A lone tryptophan marks this site, a broad aromatic surface on a strand with positively charged residues close by. It belongs to the target, a peptidase S26 domain-containing protein from Streptosporangiales. The binder was a nanobody, edited in rounds, each starting from the best design so far (the parent). All structures and all effects on binding given here were computed, not measured in an experiment.

Target sequence: MSVLLWVSGTAAGTALAAGAALAAARRRLVVVTVGGPSMEPTYVSGDRVLVLRRRSVRRGDVVVLAGPHDPPAGGLATTRWFVKRVAALPGDPVPERVRPAVPDPLVPPGKVVVLGDGARSADSRQWGYFPLDGVLGVAVRRLSRREG
Starting nanobody: DVQLVESGGGLVQPGGSLRLSCAASGRTFSRYSMGWFRQAPGKAREFVVAINSGGNTADAVSLEGRFTISRDNAKNTVYLQINSLRPEDTAVYYCASTLTDGEVIVPLADDYDYWGQGTLVTVSS

The predicted pose of the binder on its target:
Amino acid sequence: MSVLLWVSGTAAGTALAAGAALAAARRRLVVVTVGGPSMEPTYVSGDRVLVLRRRSVRRGDVVVLAGPHDPPAGGLATTRWFVKRVAALPGDPVPERVRPAVPDPLVPPGKVVVLGDGARSADSRQWGYFPLDGVLGVAVRRLSRREG
Amino acid sequence: DVQLVESGGGLVQPGGSLRLSCAASGRTFSRYSMGWFRQAPGKAREFVVAINSGGNTADAVSLEGRFTISRDNAKNTVYLQINSLRPEDTAVYYCASTLTDGEVIVPLADDYDYWGQGTLVTVSS
């Protein structure tokens, strides 16, 4: 069996591996549409935002995440997806503005403190901790803004 | 629980327009986020448009703004207006709903709890 068969098999294997890697990378990306003012002026309603699906987050990241299971206000429906900025991670001090909503001086394991950039944001100041395992992903760039 | 019934599908010519309706049964329709998805033969179900309980909308970028969602909470009904129809728009169109009211509209079918049976739209070639 010749070198040609070996080279052909290697080339086909490399192409299949590259295709699989590209497909996996695309599954980590989702485009979401902002539907509220809580991240103004960073994001406004109608912005399309590219989100990288991952659970590792840093202070200052903007994340799309699930809300807490038991919201403190009965008037809000089951909000599934919030967009907020990470203010504190496990082991960080709870920000002063959030301390009335939670009992701890440091963020407990598995929890995150999030705040909206906008003046009208319902966030950890009202809801307390959000579950860290509820993070869909990190906003990496704005793709478009609603055209007027 | 919510039951969803789509209507308005049929055969249309390219370049035409069509309005689909989705009637919802059940209480609290105004609190639901509503969406339209479609599935062409041999393809995965794909996101088309959505509207949250606050009236904010999202549409798939690939559809170039040809698809518009609206809702009438008094009639428990959501609409899909389809303009500039193309043969590739041929699909079964599904209405879907969830109690997800969010600051972000995420185009994931897994977020939707209730689904209609679908209405077929055929665009002649």

Numbering runs sequentially along each chain, so the nanobody's numbers are not a standard antibody scheme. The tryptophan is W81, with R80 beside it and K84 a little further on. R48 and the hydrophobic strand V30 to V32 complete the main surface. In the starting model, binder residue E103 reached K84 by a salt bridge, D59 did the same with R48, and D111 with R80.

## Round 1: N56R, D101E, V104F

In the parent, N56 hydrogen-bonded through its side chain to the backbone of target G35, and also to S45. D101 lightly touched T78, T79 and R80, and V104 packed against V32 and V83. With N56R, D101E and V104F, predicted binding weakened by a large margin, and the parent was kept. The model found no reliable placement for this variant, so its new contacts can't be read. Added bulk at 56 and 104 may have been hard to fit, though the edits weren't separated.

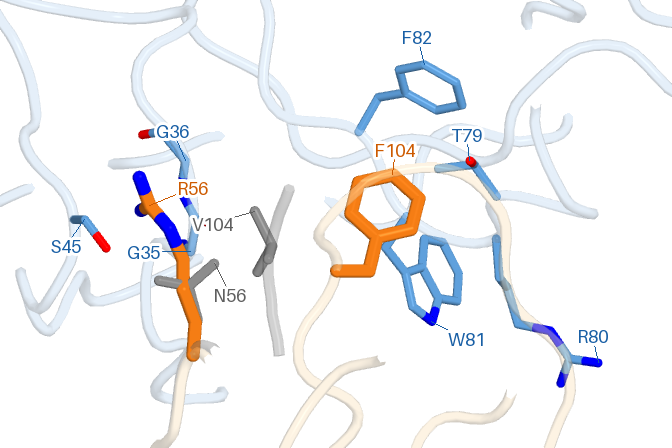
N56R and V104F laid onto the earlier design's pose, old side chains gray and new ones orange, with target residues including G35, S45, W81 and F82 in blue. Throughout, dashed lines are the polar contacts of just the one model drawn; some don't hold up in repeat predictions, and the text doesn't count them.

## Round 2: D59V, D101E, P107R

D59 held target R48 with a salt bridge and a backbone hydrogen bond. D101 made only light contact near R80, and P107 packed on V30, V31 and V32. All told, the variant with D59V, D101E and P107R was predicted to bind the target far more weakly, so the parent stayed. Again there was no dependable pose to inspect. Valine has no charge to offer R48, which may have contributed, but P107R also put a charge where proline had met hydrophobic residues.

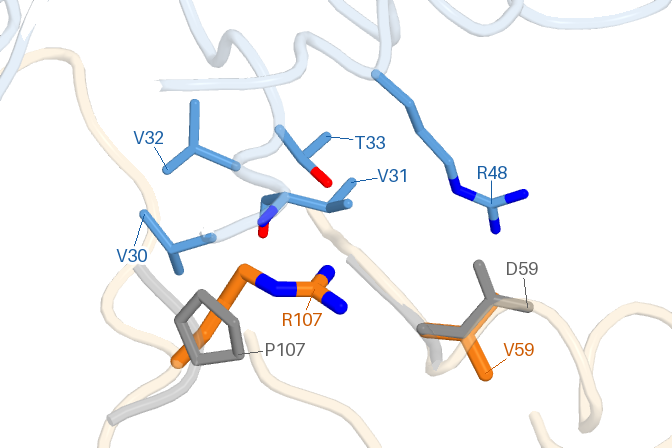
D59V and P107R laid onto the earlier design's pose, with target residues V30, V31, V32, T33 and R48.

## Round 3: N56S, D101P, Y112F

N56 still had its hydrogen bonds to G35 and S45, D101 its light touch on the T78 to R80 stretch, and Y112 no lasting contact with the target. The variant carrying N56S, D101P and Y112F showed much reduced predicted binding, and the parent was retained. S56 only grazed G35 and S45, P101 packed on R80, and F112 remained out of contact. Elsewhere, T100 came off R80 and V106 off V32. Serine's shorter side chain may have been less able to keep the contacts of N56.

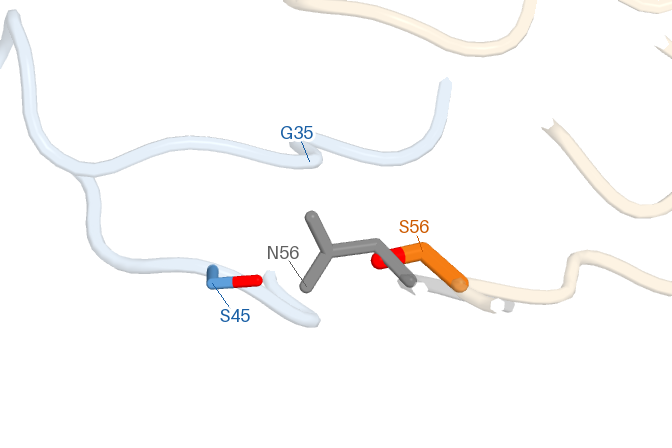
N56S beside target residues G35 and S45.

## Round 4: T100W, V106F, D111Y

T100 packed on R80, and V106 on V32, W81 and L136. D111 formed a salt bridge with R80 and also hydrogen-bonded to and packed on W81. Annotation for the binder: T100W, V106F and D111Y together were predicted to make it bind the target no differently. The parent was left as it was. W100 packed on W81 instead of R80, F106 kept all of V106's contacts, and Y111 only skimmed V30 and R53. The backbones of T57 and D101 gained hydrogen bonds to R146 and W81, while P107 lost V30. New aromatic packing on W81 may have offset the lost salt bridge to R80.

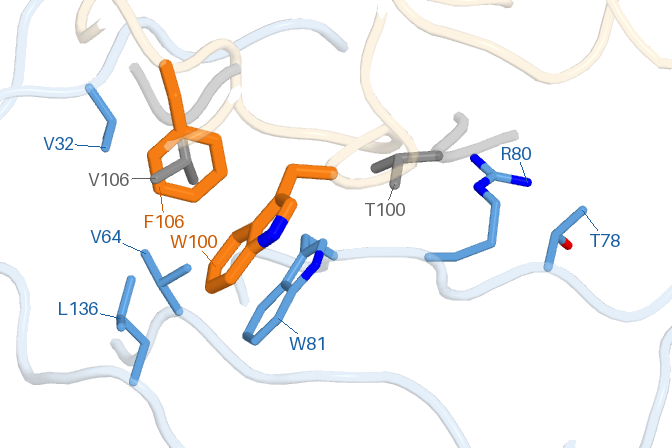
T100W and V106F, with target residues V32, V64, T78, R80, W81 and L136.

## Round 5: E103T, I105S, V106I

E103 was the parent's busiest residue. Its backbone paired with G35 and W81, and its side chain hydrogen-bonded to S38 and to the backbone of V83, packed on F82 and formed a salt bridge with K84. I105 paired with T33 through its backbone, and V106 packed on V32, W81 and L136. Carrying E103T, I105S and V106I, the binder was probably a much weaker one than the parent, by prediction, and the parent stood. No trustworthy pose came out. Threonine has no charge with which to answer K84, a plausible factor among three simultaneous edits.

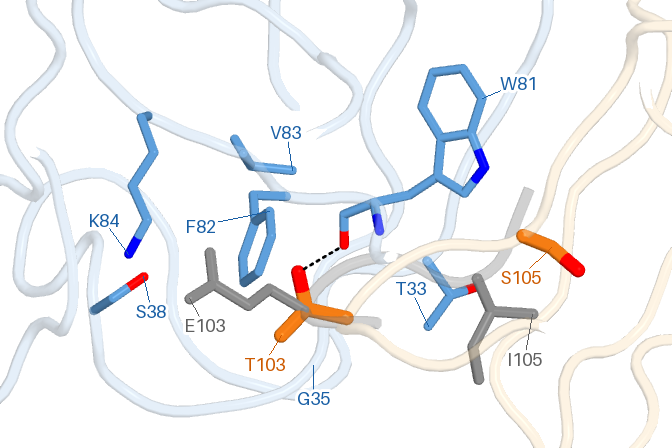
E103T and I105S, with target residues T33, G35, S38, W81, F82, V83 and K84.

## Round 6: D59Y, L99F

D59 had its salt bridge and backbone hydrogen bond to R48, and L99 brushed T78. With D59Y and L99F, predicted binding weakened greatly, and neither edit was carried forward. Y59 held no stable contact, and F99 only brushed A77 and T78. Binder residue E64 formed salt bridges with R48 and R146, but V61 lost its packing on R48 and V106 its packing on V32. Tyrosine lacks the negative charge that D59 had presented to R48, which may be part of the reason.

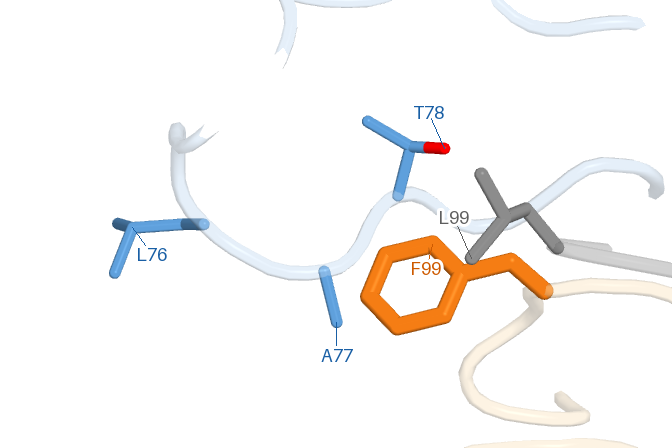
L99F near target residues L76, A77 and T78.

## Round 7: D59E, T98G, L99K

The same D59 and L99 contacts were the starting point, and T98 had no steady contact. All told, the variant with D59E, T98G and L99K was predicted to bind the target more strongly. All three edits entered the new parent. The pose shifted: E59 kept the salt bridge to R48, packed on V31 and paired with it backbone to backbone. G98 stayed clear of the target, while K99 packed on L76 and its backbone hydrogen-bonded to T78. T57 now paired with T33, and V61 packed on L29 and V30. N56 lost its contacts with G35, and A58 its packing on T33. Glutamate keeps the acid with a slightly longer reach, which may have suited the new pose, though no edit was tested alone.

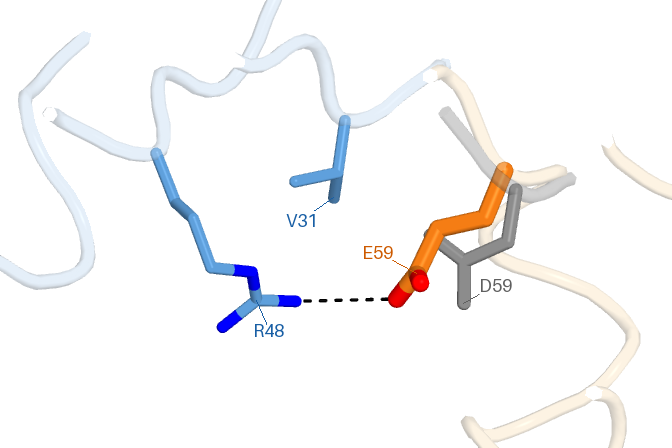
D59E near target residues V31 and R48, with the old binder laid onto the new pose.

## Round 8: I105L, Y114Q

In the shifted parent, I105 merely touched V32 and Y114 merely touched L76. The variant with I105L and Y114Q showed reduced predicted binding, and the parent was kept. L105 touched V32 as lightly as before, and Q114 lost the slight contact with L76. Such small changes don't explain the result.

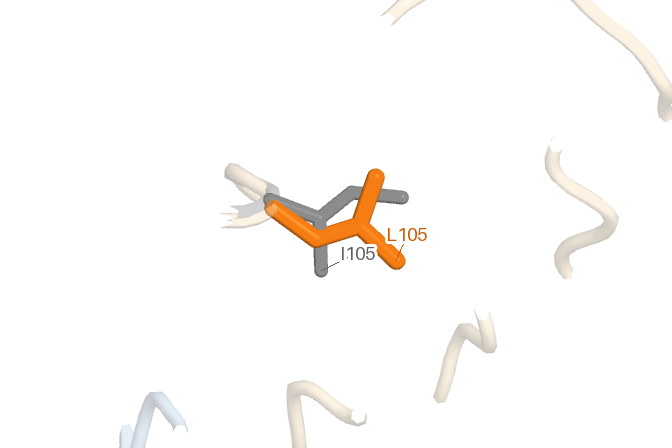
I105L, with no target residue close enough to be drawn.

## Round 9: A58H, T100Y, V106L

A58 lay lightly against V30, V31 and V32. The side chain of T100 hydrogen-bonded to the backbone of T79, and V106 packed on W81 and L136. Annotation for the binder: A58H, T100Y and V106L were together predicted to make it bind the target far worse. The parent carried on unchanged. H58 packed on V31, V32 and T33 and hydrogen-bonded to T33 and the backbone of V31. Y100 made only light contacts, L106 added V32, and I105 gained T33. However, the pose shifted, and the backbone pairings of T57 with T33 and E59 with V31 were lost. Histidine is much bulkier than alanine and may have disturbed that pairing.

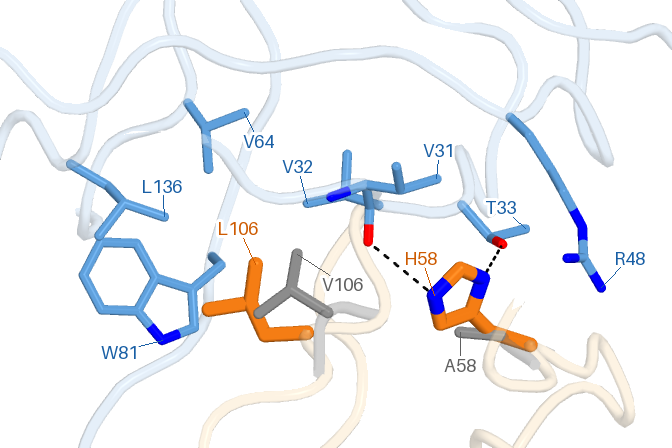
A58H and V106L, with the old binder laid onto the new pose and target residues including V31, V32, T33, W81 and L136.

## Round 10: I105F, D113E

I105 touched V32 and D113 touched L76, both lightly. Carrying I105F and D113E, the binder was probably a far weaker one than the parent, according to the prediction, and the parent remained. F105 gained backbone pairing with T33, and E113 still only touched L76. K99 lost its backbone hydrogen bond to T78, T100 its bond to the backbone of T79, and V104 its packing on V34. Phenylalanine's larger size may have disturbed these neighbors, but D113E came with it.

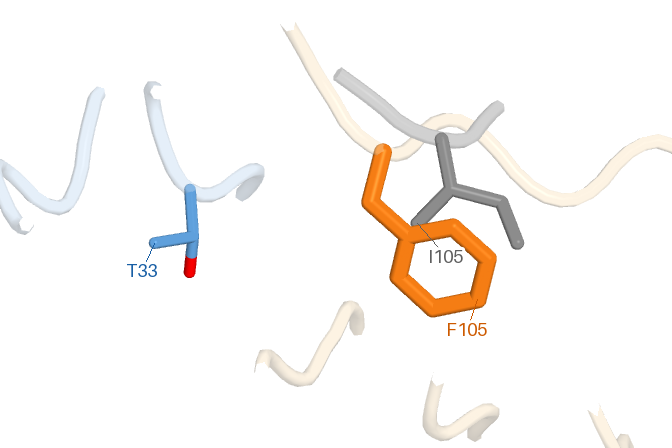
I105F beside target residue T33.

## Round 11: D101E, D113Y

D101 now paired backbone to backbone with T79 and W81, and D113 lightly met L76. With D101E and D113Y, predicted binding weakened, and the parent was not replaced. E101 kept both pairings and packed on T78, while Y113 packed on A77 and hydrogen-bonded to its backbone. In exchange, K99 lost its bond to T78, T100 its bond to T79, and P107 its packing on V30. Those losses may have outweighed the local gains.

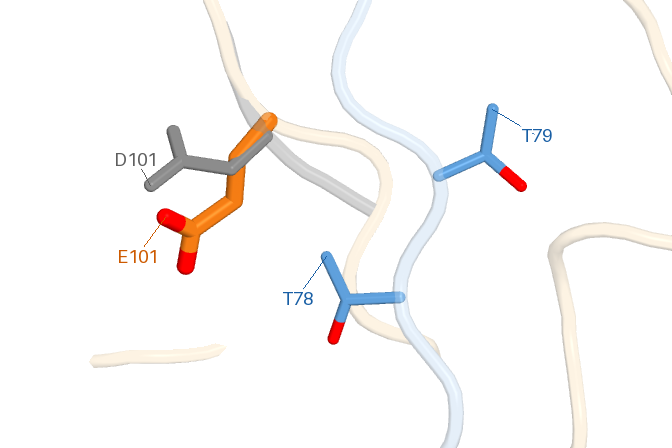
D101E with target residues T78 and T79.

## Round 12: D101Y, V106S, D111Y

D101 had the same backbone pairings, V106 packed on W81 and L136, and D111 hydrogen-bonded to W81. All told, the variant with D101Y, V106S and D111Y was predicted to bind the target more strongly, and it became the parent with all three edits. Y101 kept the pairings and packed on T79 and R80. Y111 packed on T79 and W81, while S106 kept W81 but gave up L136. K99 paired with T79, T100 moved from T79 to pack on W81, P107 reached L136, and L108 left W81. Two tyrosines offering aromatic surface around W81 are a likely contributor, not an isolated one.

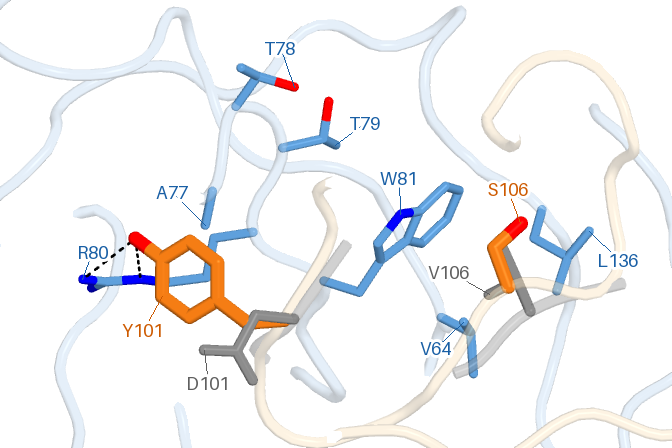
D101Y and V106S, with target residues including T78, T79, R80, W81 and L136.

## Round 13: I105V, D110E

I105 just touched V32, and D110 had no steady contact. The variant with I105V and D110E showed improved predicted binding, and both edits passed into the new parent. Neither V105 nor E110 held a steady contact, and V104 lost its packing on V34. The contacts give no explanation for the gain.

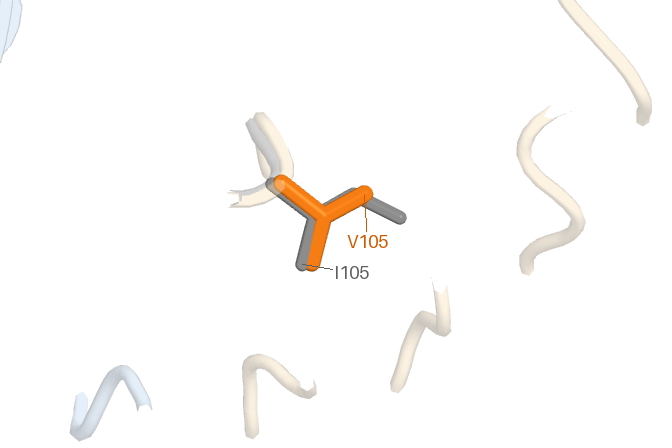
I105V, with no target residue close enough to be drawn.

## Round 14: E103T, V104T

E103 kept its full set of contacts, now packing on G35 as well as F82. V104 packed on V32, W81 and V83. Annotation for the binder: E103T with V104T was predicted to make it bind the target far worse, so the parent held. T103 kept the backbone pairings with G35 and W81, packed on G35 and hydrogen-bonded to the backbones of W81 and V83, but lost S38, F82 and K84. T104 hydrogen-bonded to the backbone of T33 and packed only on V83. N56 gained T33 and D113 gained L76, while T100 left W81. The missing acid opposite K84 is a likely reason, with V104T a possible partner.

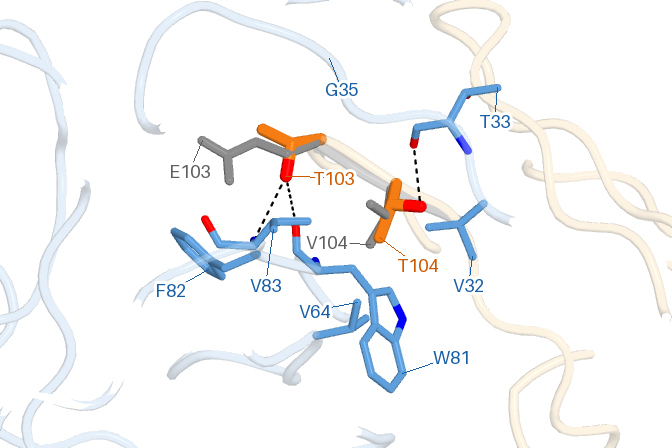
E103T and V104T, with target residues including T33, G35, W81, F82 and V83.

## Round 15: T57H, A58V

T57 hydrogen-bonded to T33 through its backbone, and A58 lightly touched V30, V31 and V32. Carrying T57H and A58V, the binder was probably no different from the parent in predicted strength, and the parent was retained. H57 kept the backbone bonds and packed on T33, V58 packed on V30 and V32, E103 added V83 and V104 added V64. Extra packing brought no visible benefit, and the contacts don't show why.

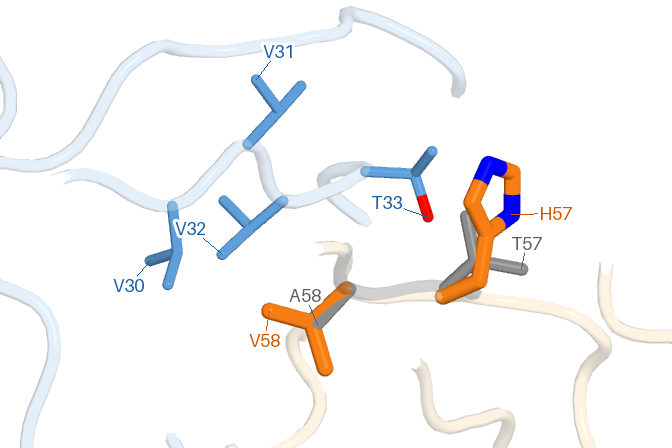
T57H and A58V, with target residues V30, V31, V32 and T33.

## Round 16: E59D, Y101D, E103D

E59 paired with and packed on V31 and bridged to R48. Y101 packed on T78, T79 and R80 besides its backbone pairings, and E103 had its full set. With E59D, Y101D and E103D, predicted binding weakened, and the parent stayed in place. D59 kept the pairing and salt bridge but not the packing, and D101 kept only its pairings. D103 kept the pairings, F82 and the backbone of V83, but lost S38, K84 and its packing on G35. N56 gained T33, T57 gained R48 and A58 gained V32. T57 also lost a backbone bond to T33, T100 lost W81 and V104 lost V83. Aspartate has glutamate's charge but is shorter, perhaps too short at 103 to hold K84.

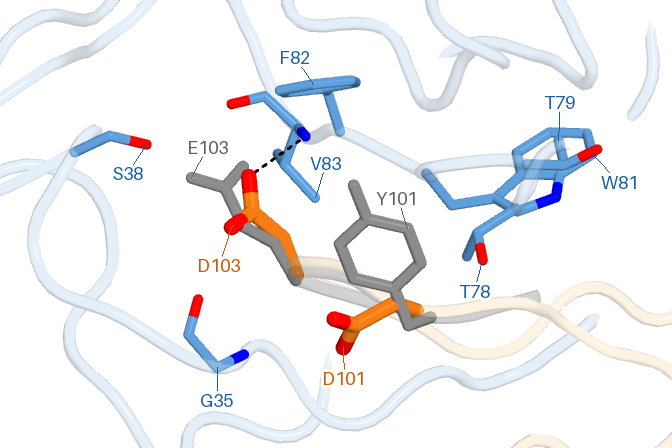
Y101D and E103D, with target residues including G35, S38, T78, T79, W81 and F82.

## Round 17: T57L, G102L, E103R

T57 still paired with T33, G102 lightly touched R80 and W81, and E103 had its pairings, hydrogen bonds and salt bridge to K84. All told, the variant with T57L, G102L and E103R was predicted to bind the target far more weakly, and the parent went on unaltered. The modelled placement was too uncertain to read. Arginine would set a positive charge against K84, a probable source of repulsion, though two other edits came with it.

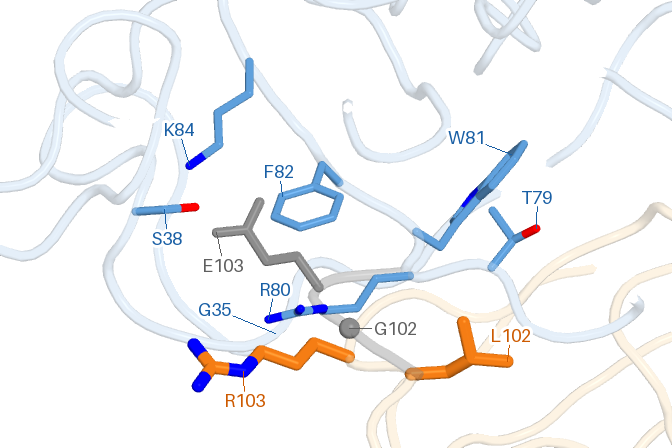
G102L and E103R, with target residues including G35, S38, R80, W81, F82 and K84.

## Round 18: K99I, E103M

K99 packed on T78 and paired with T79 through its backbone, and E103 was as before. The variant with K99I and E103M showed greatly reduced predicted binding, and the parent was kept. I99 held both contacts and added L76. M103 kept the pairings and packed on G35, F82 and V83, but lost S38, the hydrogen bond to V83's backbone and K84. N56 gained T33, V104 swapped V83 for V34, and T100 left W81. Methionine can pack but carries no charge for K84, the likeliest reason, since K99I kept its local contacts.

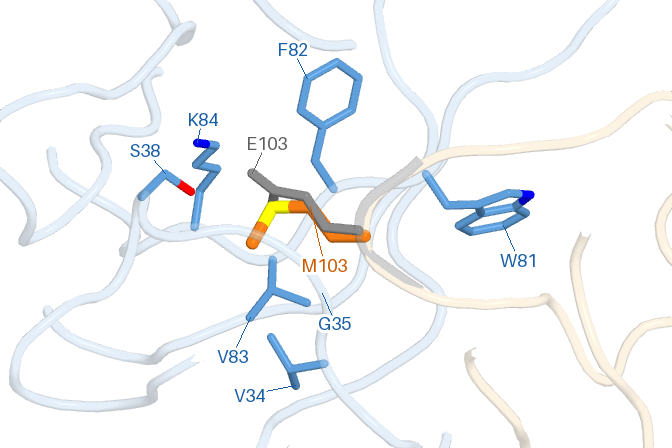
E103M with target residues V34, G35, S38, W81, F82, V83 and K84.

## The design that stood at the end

The overall best was the parent from round 13, carrying D59E, T98G, L99K, D101Y, I105V, V106S, D110E and D111Y. It was predicted to bind far more strongly than the starting nanobody.

Final nanobody: DVQLVESGGGLVQPGGSLRLSCAASGRTFSRYSMGWFRQAPGKAREFVVAINSGGNTAEAVSLEGRFTISRDNAKNTVYLQINSLRPEDTAVYYCASGKTYGEVVSPLAEYYDYWGQGTLVTVSS

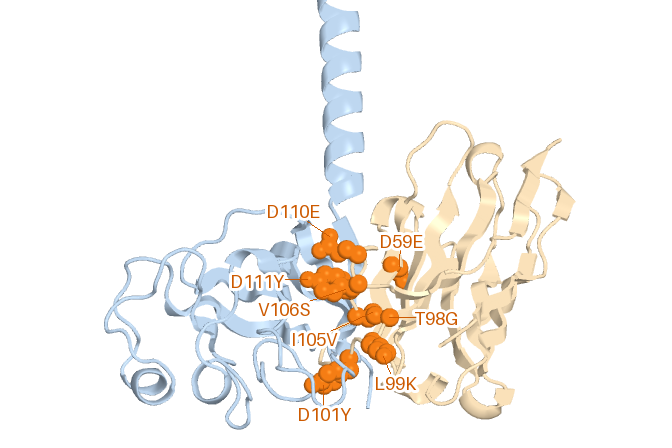
The whole final complex, target pale blue and binder pale orange, with the side chains that differ from the start as orange spheres.

## What this target wants from a binder

The predictions favor glutamate at binder position 103 above all. Threonine, methionine, arginine and aspartate each appeared there in weaker variants, always alongside other edits. Even where the backbone pairings with G35 and W81 survived, the salt bridge to K84 did not. An acid of glutamate's length is the safest choice, and neutral or positive side chains are best avoided.

Position 59 also favors an acid, facing R48. Valine and tyrosine accompanied large predicted losses, and glutamate a gain. Glutamate's advantage over aspartate is less certain, because neither change between them was made alone.

Around W81, the predictions favor aromatic surface from tyrosines at 101 and 111, with the backbone at 101 still paired to T79 and W81. The two arrived together with V106S, so their shares are unknown. Position 106 tolerated phenylalanine in a neutral combination and serine in a better one, so it doesn't demand a large hydrophobic residue.

Along the strand from V30 to T33, a binder does well to keep its backbone pairing through 57 and 59. Small residues suit position 58: alanine and valine kept that pairing, while the variant with histidine lost it. V104 and P107 supply modest hydrophobic packing, and a polar or charged replacement there looks risky, though neither was tested alone. Valine at 105 is favored for reasons the contacts don't reveal.